# Fitting a nanobody to a Bacteroidota glutaminyl-tRNA synthetase

How does a nanobody grip a surface where charged side chains lie among nonpolar ones? Covering hydrophobic groups is favorable, but burying a charge or a polar group is costly unless it finds a partner. That is the task on this target, a sequence from a Bacteroidota glutaminyl-tRNA synthetase.

Target sequence: MKQLLLIFSLALAGTASAQQKVAPDSLRTVEAACGQCRFGLPGKGCDLAVRFGGKAYFVDGTSIDKHGDAHAADGFCKAVRQARVKGSVVDGRFKATHFEVLPAVKKS

Starting nanobody: EVQLVESGGGLVQPGRSLTLSCAASGFTSSPRFMGWYRQAPGKQRELVAAIYKGKIEYADSVKGRFTISRDNAKNSIYLQMNSLRPEDTALYYCAADDPSEGFLYWGQGTQVTVSS

This is the structural model for those sequences.
């Protein structure tokens, strides 16, 4: 009885380590583009992804078509954009709660 | 014409400090976004520090060592780099947007080399 309770308590503590606690006001500047086209992510098509910290992740919470024409010269299929985002990586995907695309790059 | 000019790079020993400067000129309106990026050989360009609408962001790898600041009157930003490490060796770029023109602009970069 006592040993089983200790084992369950340790397991619960491990799972309850607040891995789901995301700093919701942590706004980040990341790269955004088609993951397959620009970041080398697997699969067919042109799906919105972000890249930061040397890794890329497909995005949930918004879609590539909500942010302009993906096939335009400055679109996500053709270019890597800077974006201001909020969210967290969960199961290898970026769960966006905010996604704002910065202006397209102009070569100076 | 819009220009971003970085300065202050150089060769320094580990543990030393450098201050980078970025001067912006030719902007129609004041930038909302100003930032420092870096690119080491064989690596992707990464954000180091940024100011967006007065809010400051740092890459995890530089928190507590680097400080970004801005002079709004001159449309300039600075990067104070303390406790430099060999892995901070990179070409450092300044970036800023012009809200009136609707573009993000990049400088040519300034080299920082931290010798081991």
């Amino acid at each position: 009885m006592k040993q089983l309770l200790l084992i369950f308590s340790l397991a619960l503590a491990g799972t309850a380590s607040a891995q789901q606690k995301v700093a919701p006001d942590s706004l980040r500047t990341v790269e955004a583009a088609c993951g397959q086209c620009r970041f080398g992510l697997p699969g067919k098509g042109c799906d919105l992804a972000v890249r930061f910290g040397g890794k890329a992740y497909f995005v949930d919470g918004t879609s590539i078509d909500k942010h302009g024409d993906a096939h335009a010269a400055d679109g996500f299929c053709k270019a890597v954009r800077q974006a201001r985002v909020k969210g967290s990586v969960v199961d290898g995907r970026f769960k966006a709660t905010h996604f704002e695309v910065l202006p397209a790059v102009k070569k100076s | 014409e819009v220009q971003l000019v970085e300065s202050g790079g150089g060769l320094v020993q580990p543990g030393r400090s450098l201050t980078l400067s970025c001067a912006a000129s030719g902007f129609t309106s004041s930038p909302r976004f100003m930032g420092w990026y870096r690119q080491a050989p064989g690596k992707q360009r990464e954000l180091v520090a940024a100011i967006y609408k007065g809010k400051i962001e740092y890459a995890d790898s530089v928190k507590g060592r680097f400080t970004i600041s801005r002079d709004n009157a001159k449309n300039s930003i600075y990067l104070q780099m303390n406790s430099l490490r060999p892995e901070d060796t990179a070409l450092y770029y300044c970036a800023a947007d012009d809200p009136s023109e609707g573009f993000l602009y990049w400088g040519q970069g300034t080299q920082v080399t931290v010798s081991s």

Every structure here, like every gain, loss and tie, is computed rather than measured. Each design makes one substitution in the parent, the best design so far. Both chains are numbered sequentially, without an antibody numbering scheme.

## The aromatic and nonpolar contacts of the CDR loops

Problem: Make a call on Y52W in CDR2: keep, cut, or indifferent?

Solution: Cut; predicted binding worsens greatly. Binder Y52 lies against target R84 and hydrogen-bonds to target E100, whereas the tryptophan design cannot be placed reliably. The larger ring lacks the hydroxyl and probably cannot satisfy both partners.

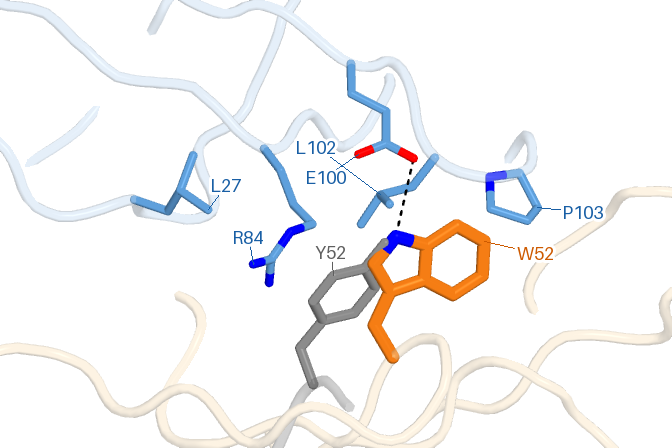
Y52W, with the old side chain gray, the new one orange, and target residues including R84 and E100 blue. These views use one predicted model apiece and draw its polar contacts as dashes; some don't hold up in repeat predictions, and the text doesn't count them.

Problem: Does L104D in CDR3 enhance predicted affinity over the parent?

Solution: No, it is sharply diminished. Binder L104 touches target V105 and pairs its backbone with target A104 and K106. With aspartate, no dependable binding arrangement emerges, plausibly because a charge suits this nonpolar contact poorly.

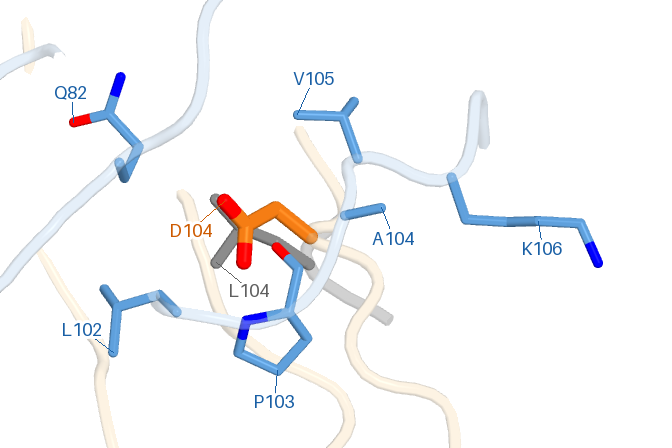
L104D overlaid on the parent's pose, near target A104, V105 and K106.

Problem: What does L104F do to binding?

Solution: It strengthens predicted binding, and this design becomes the parent. Phenylalanine keeps the contact with target V105 and the backbone bond to target A104, while also reaching target Q82 and L102. This broader packing apparently outweighs two losses at target K106: a backbone bond and the contact from binder Y105.

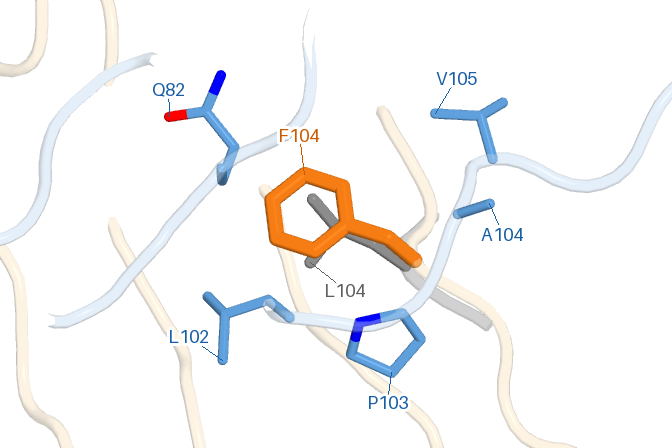
L104F, with the old binder overlaid on the new pose, near target Q82, L102 and V105.

Problem: Keep, cut, or indifferent: F103K in CDR3?

Solution: Cut; modelled binding is far worse. Binder F103 rests against target K106, and the lysine design has no trustworthy placement. A ring can cover a lysine's hydrocarbon stem, whereas a second positive charge may repel it.

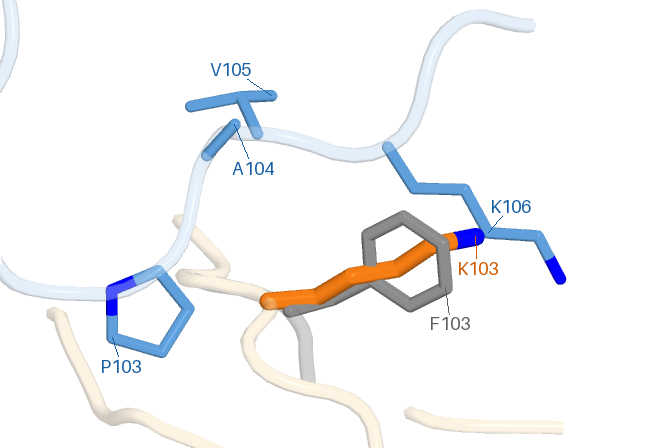
F103K overlaid on the parent's pose, near target V105 and K106.

Problem: Does R32Y in CDR1 improve on the parent's computed affinity?

Solution: No, it lowers it. Binder R32 forms a salt bridge with target E100, while tyrosine finds no lasting partner. Binder F104 and Y105 regain contacts with target K106, but these seem not to repay the lost charge pair.

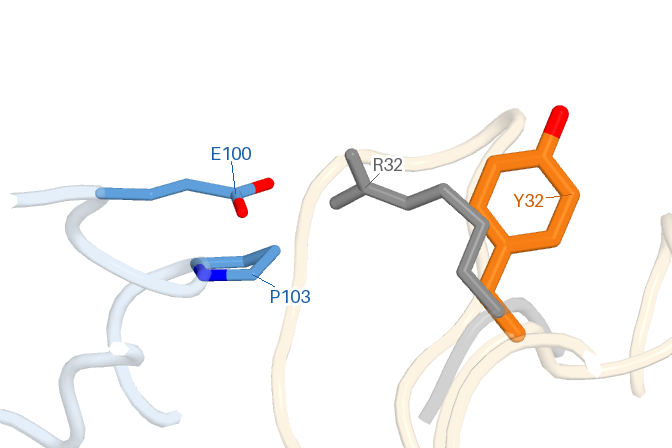
R32Y beside target E100 and P103.

Problem: How does F33Y in CDR1 affect binding?

Solution: It weakens predicted binding severely. Binder F33 sits against target T29 and L102, and one added hydroxyl leaves the docking uncertain. That polar group may lack either room or a hydrogen-bond partner.

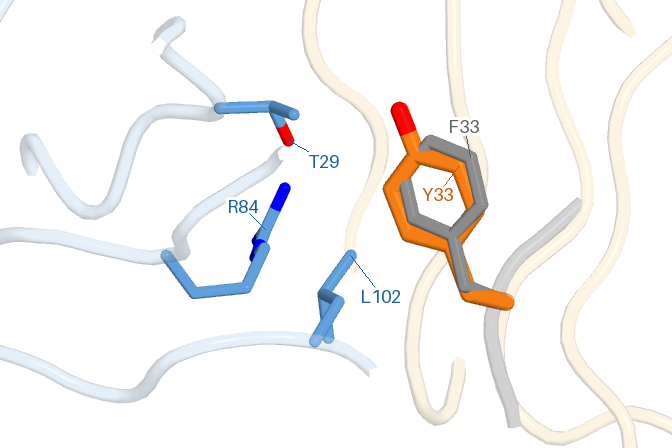
F33Y overlaid on the parent's pose, near target T29, R84 and L102.

Problem: What is the call on F103W: keep, cut, or indifferent?

Solution: Indifferent; predicted binding is flat, so the parent stays. Tryptophan extends the contact from target K106 to target A104 and V105, and binder Y105 also meets that lysine. More contact need not mean a better design.

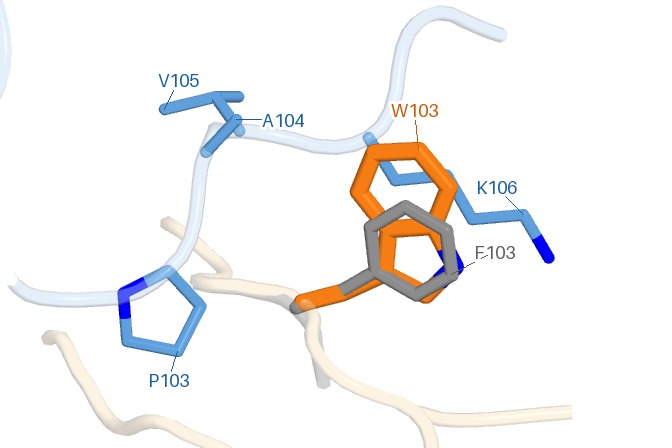
F103W beside target A104, V105 and K106.

## CDR2 and its surroundings

Problem: Does I56T show enhanced predicted affinity?

Solution: No, it is comparable, and the parent stays. Neither isoleucine nor threonine touches the target consistently here, which may explain the tolerance.

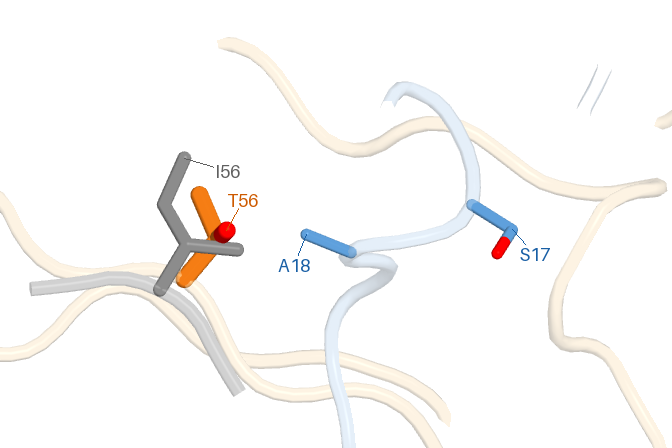
I56T with target S17 and A18.

Problem: What does K55W do to binding?

Solution: It strengthens modelled binding and is carried forward. Lysine has no stable partner, but tryptophan lies along target K21, V22, A23 and P24. The pose shifts, and binder I56 now touches target Q20 and pairs its backbone with target K21 and A23. The broad ring probably anchors this partly nonpolar loop, helping the backbones align.

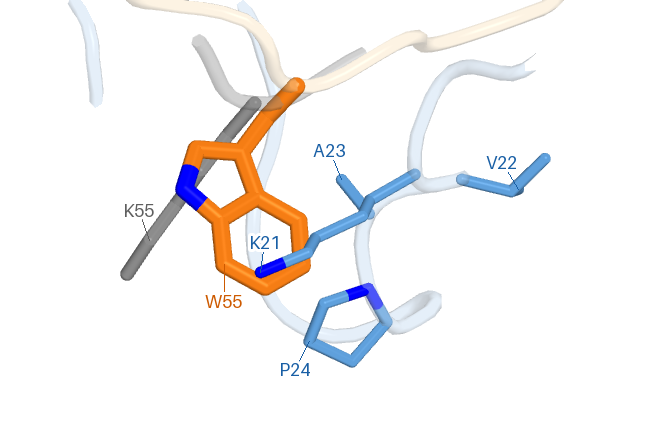
K55W beside target K21, V22, A23 and P24.

## CDR2, CDR3 and the target's loops

Problem: With W55 in the parent, is F103W one to keep, cut, or call indifferent?

Solution: Indifferent; computed binding is flat, and binder F103 stays. Tryptophan again adds target A104 and V105 to the K106 contact, while binder F104 reaches target P103. Either ring seems sufficient.

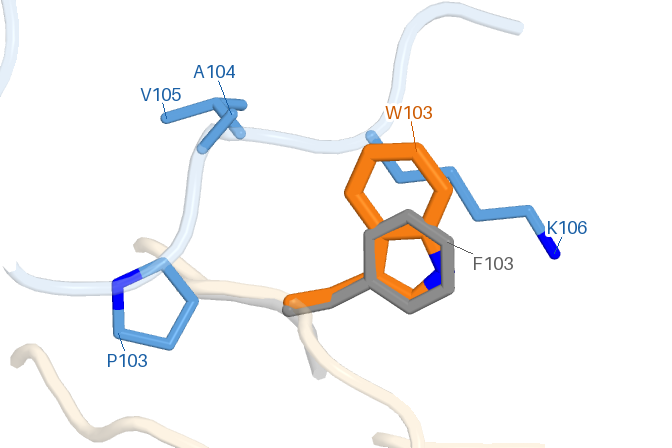
F103W near target P103, A104, V105 and K106.

Problem: Does G54E in CDR2 enhance predicted affinity over the parent?

Solution: Yes, and this design becomes the parent. Glycine only grazes target Q20 and K21, whereas glutamate forms a backbone hydrogen bond with that lysine. Binder W55 gains target L27, though framework W106 loses target V105. The new bond does not use the carboxylate, so the benefit may come from a better-set loop.

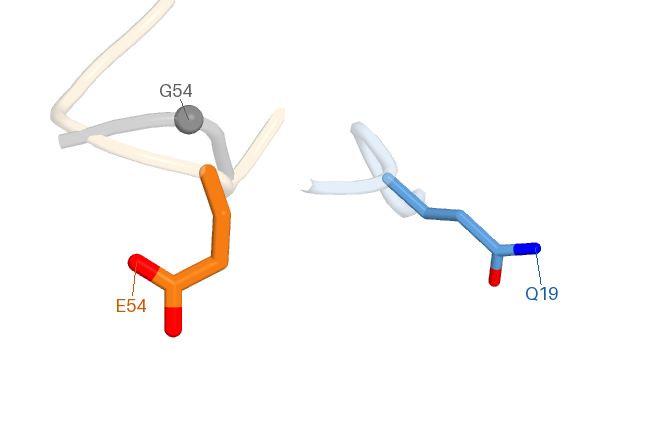
G54E with target Q19.

Problem: What effect does W55E have on binding?

Solution: It weakens predicted binding. Glutamate forms a salt bridge with target R84 but gives up the packing along target K21 through P24 and L27. Binder E54 and I56 lose their backbone bonds to target K21, and I56 leaves target Q20. One charge pair apparently cannot replace a ring that supports its neighbors.

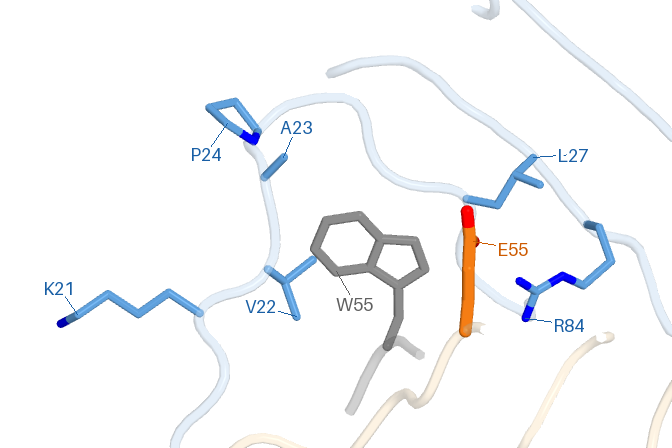
W55E with target K21 through P24, L27 and R84.

Problem: Make a call on F104A in CDR3: keep, cut, or indifferent?

Solution: Cut; expected binding falls steeply. Binder F104 nestles among target Q82, L102, P103 and V105, while the alanine design has no reliable fit. A methyl group is probably too small for this space.

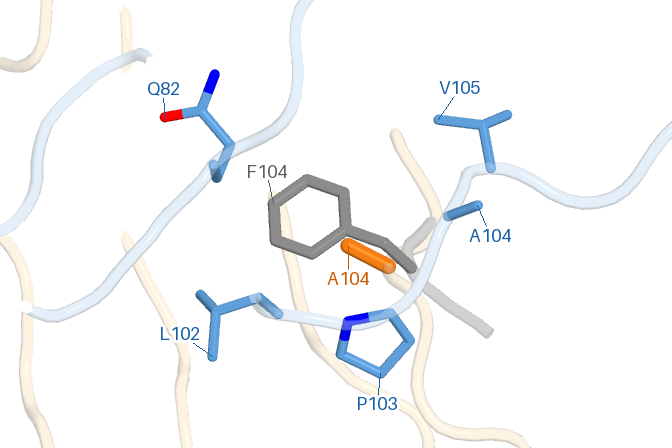
F104A overlaid on the parent's pose, near target Q82, L102, P103 and V105.

Problem: Does I56L in CDR2 raise modelled affinity?

Solution: No, it is comparable, so the parent stays. Leucine preserves the backbone bonds to target K21 and A23 and spreads its packing from target Q20 to K21 and V22. Binder L47 also meets target T29, without evident benefit.

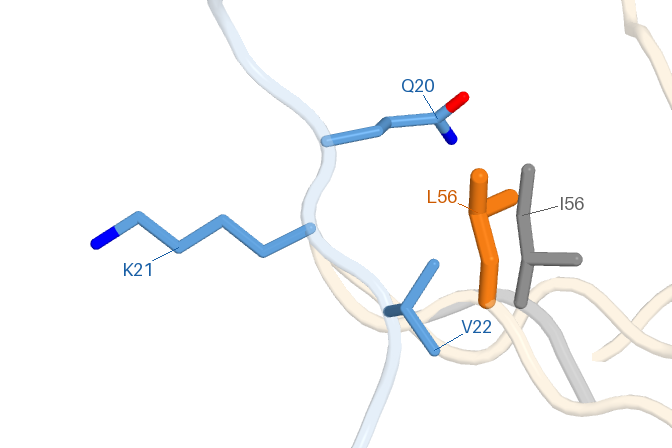
I56L beside target Q20, K21 and V22.

Problem: What does Y105F in CDR3 do to binding?

Solution: Nothing notable; predicted binding holds steady, and tyrosine stays. Binder Y105 only brushes target K106, and phenylalanine makes no persistent contact, although binder W106 regains target V105. The hydroxyl appears dispensable.

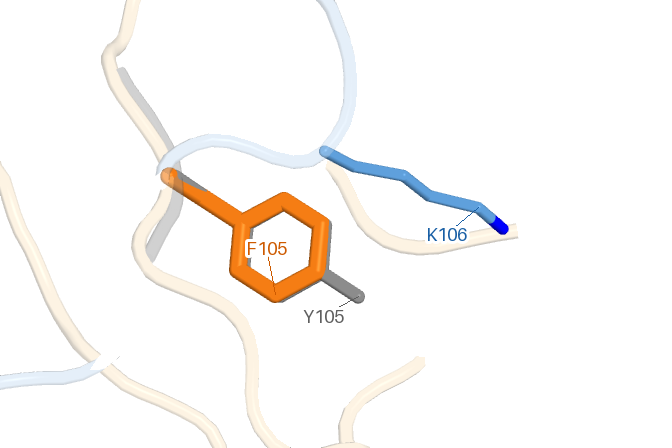
Y105F beside target K106.

Problem: Keep, cut, or indifferent: F104L?

Solution: Cut; computed binding worsens. Leucine restores the backbone bond to target K106, and binder W106 touches target V105, but the packing against target Q82, L102 and P103 disappears. The ring's reach again seems worth more than the extra bond.

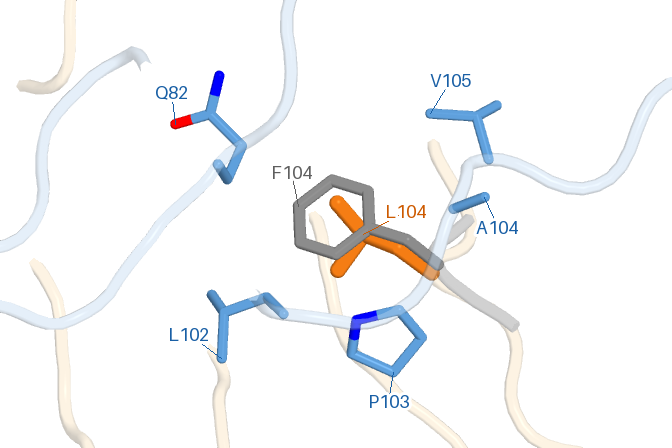
F104L near target Q82, L102, P103 and V105.

Problem: Does I56V show higher predicted affinity than the parent?

Solution: No, it is about equal, and isoleucine stays. Valine loses the contact with target Q20 but retains the backbone bonds to target K21 and A23, suggesting that this position works mainly through its backbone. Binder W106 again meets target V105.

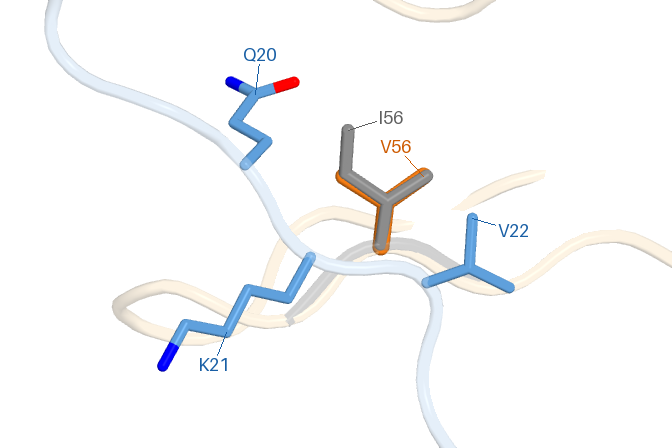
I56V beside target Q20, K21 and V22.

## The whole interface

The best design carries G54E, K55W and L104F. It ranks far above the start, with a confidently predicted interface.

Its sequence: EVQLVESGGGLVQPGRSLTLSCAASGFTSSPRFMGWYRQAPGKQRELVAAIYKEWIEYADSVKGRFTISRDNAKNSIYLQMNSLRPEDTALYYCAADDPSEGFFYWGQGTQVTVSS

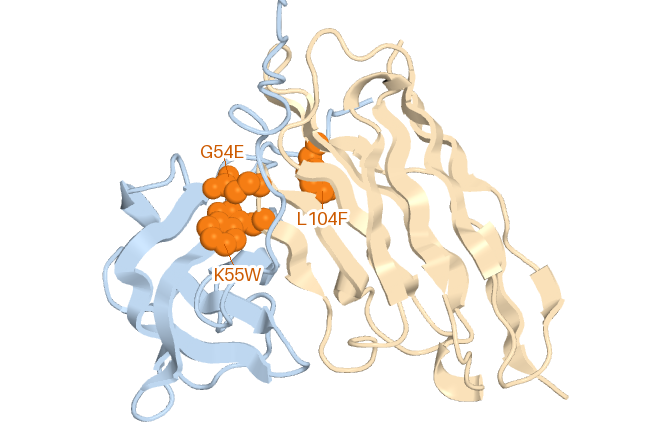
The final complex, with the target pale blue, the binder pale orange, and the side chains that differ from the start as orange spheres.

The predictions favor aromatic side chains against two target loops. Binder W55 covers the stretch from target K21 to P24, flanked by backbone bonds from binder E54 and I56. Binder F104 lies against target L102, P103 and V105 and reaches target Q82. They also favor keeping binder F33 against target T29 and L102, binder Y52 against target R84 and E100, and binder R32 paired with that same glutamate.

Other binder positions allow choice: phenylalanine or tryptophan at 103, tyrosine or phenylalanine at 105, and isoleucine, leucine or valine at 56. The predictions disfavor an acid at 55 or 104, a smaller side chain at 104, lysine at 103, an added hydroxyl at 33 and tryptophan at 52.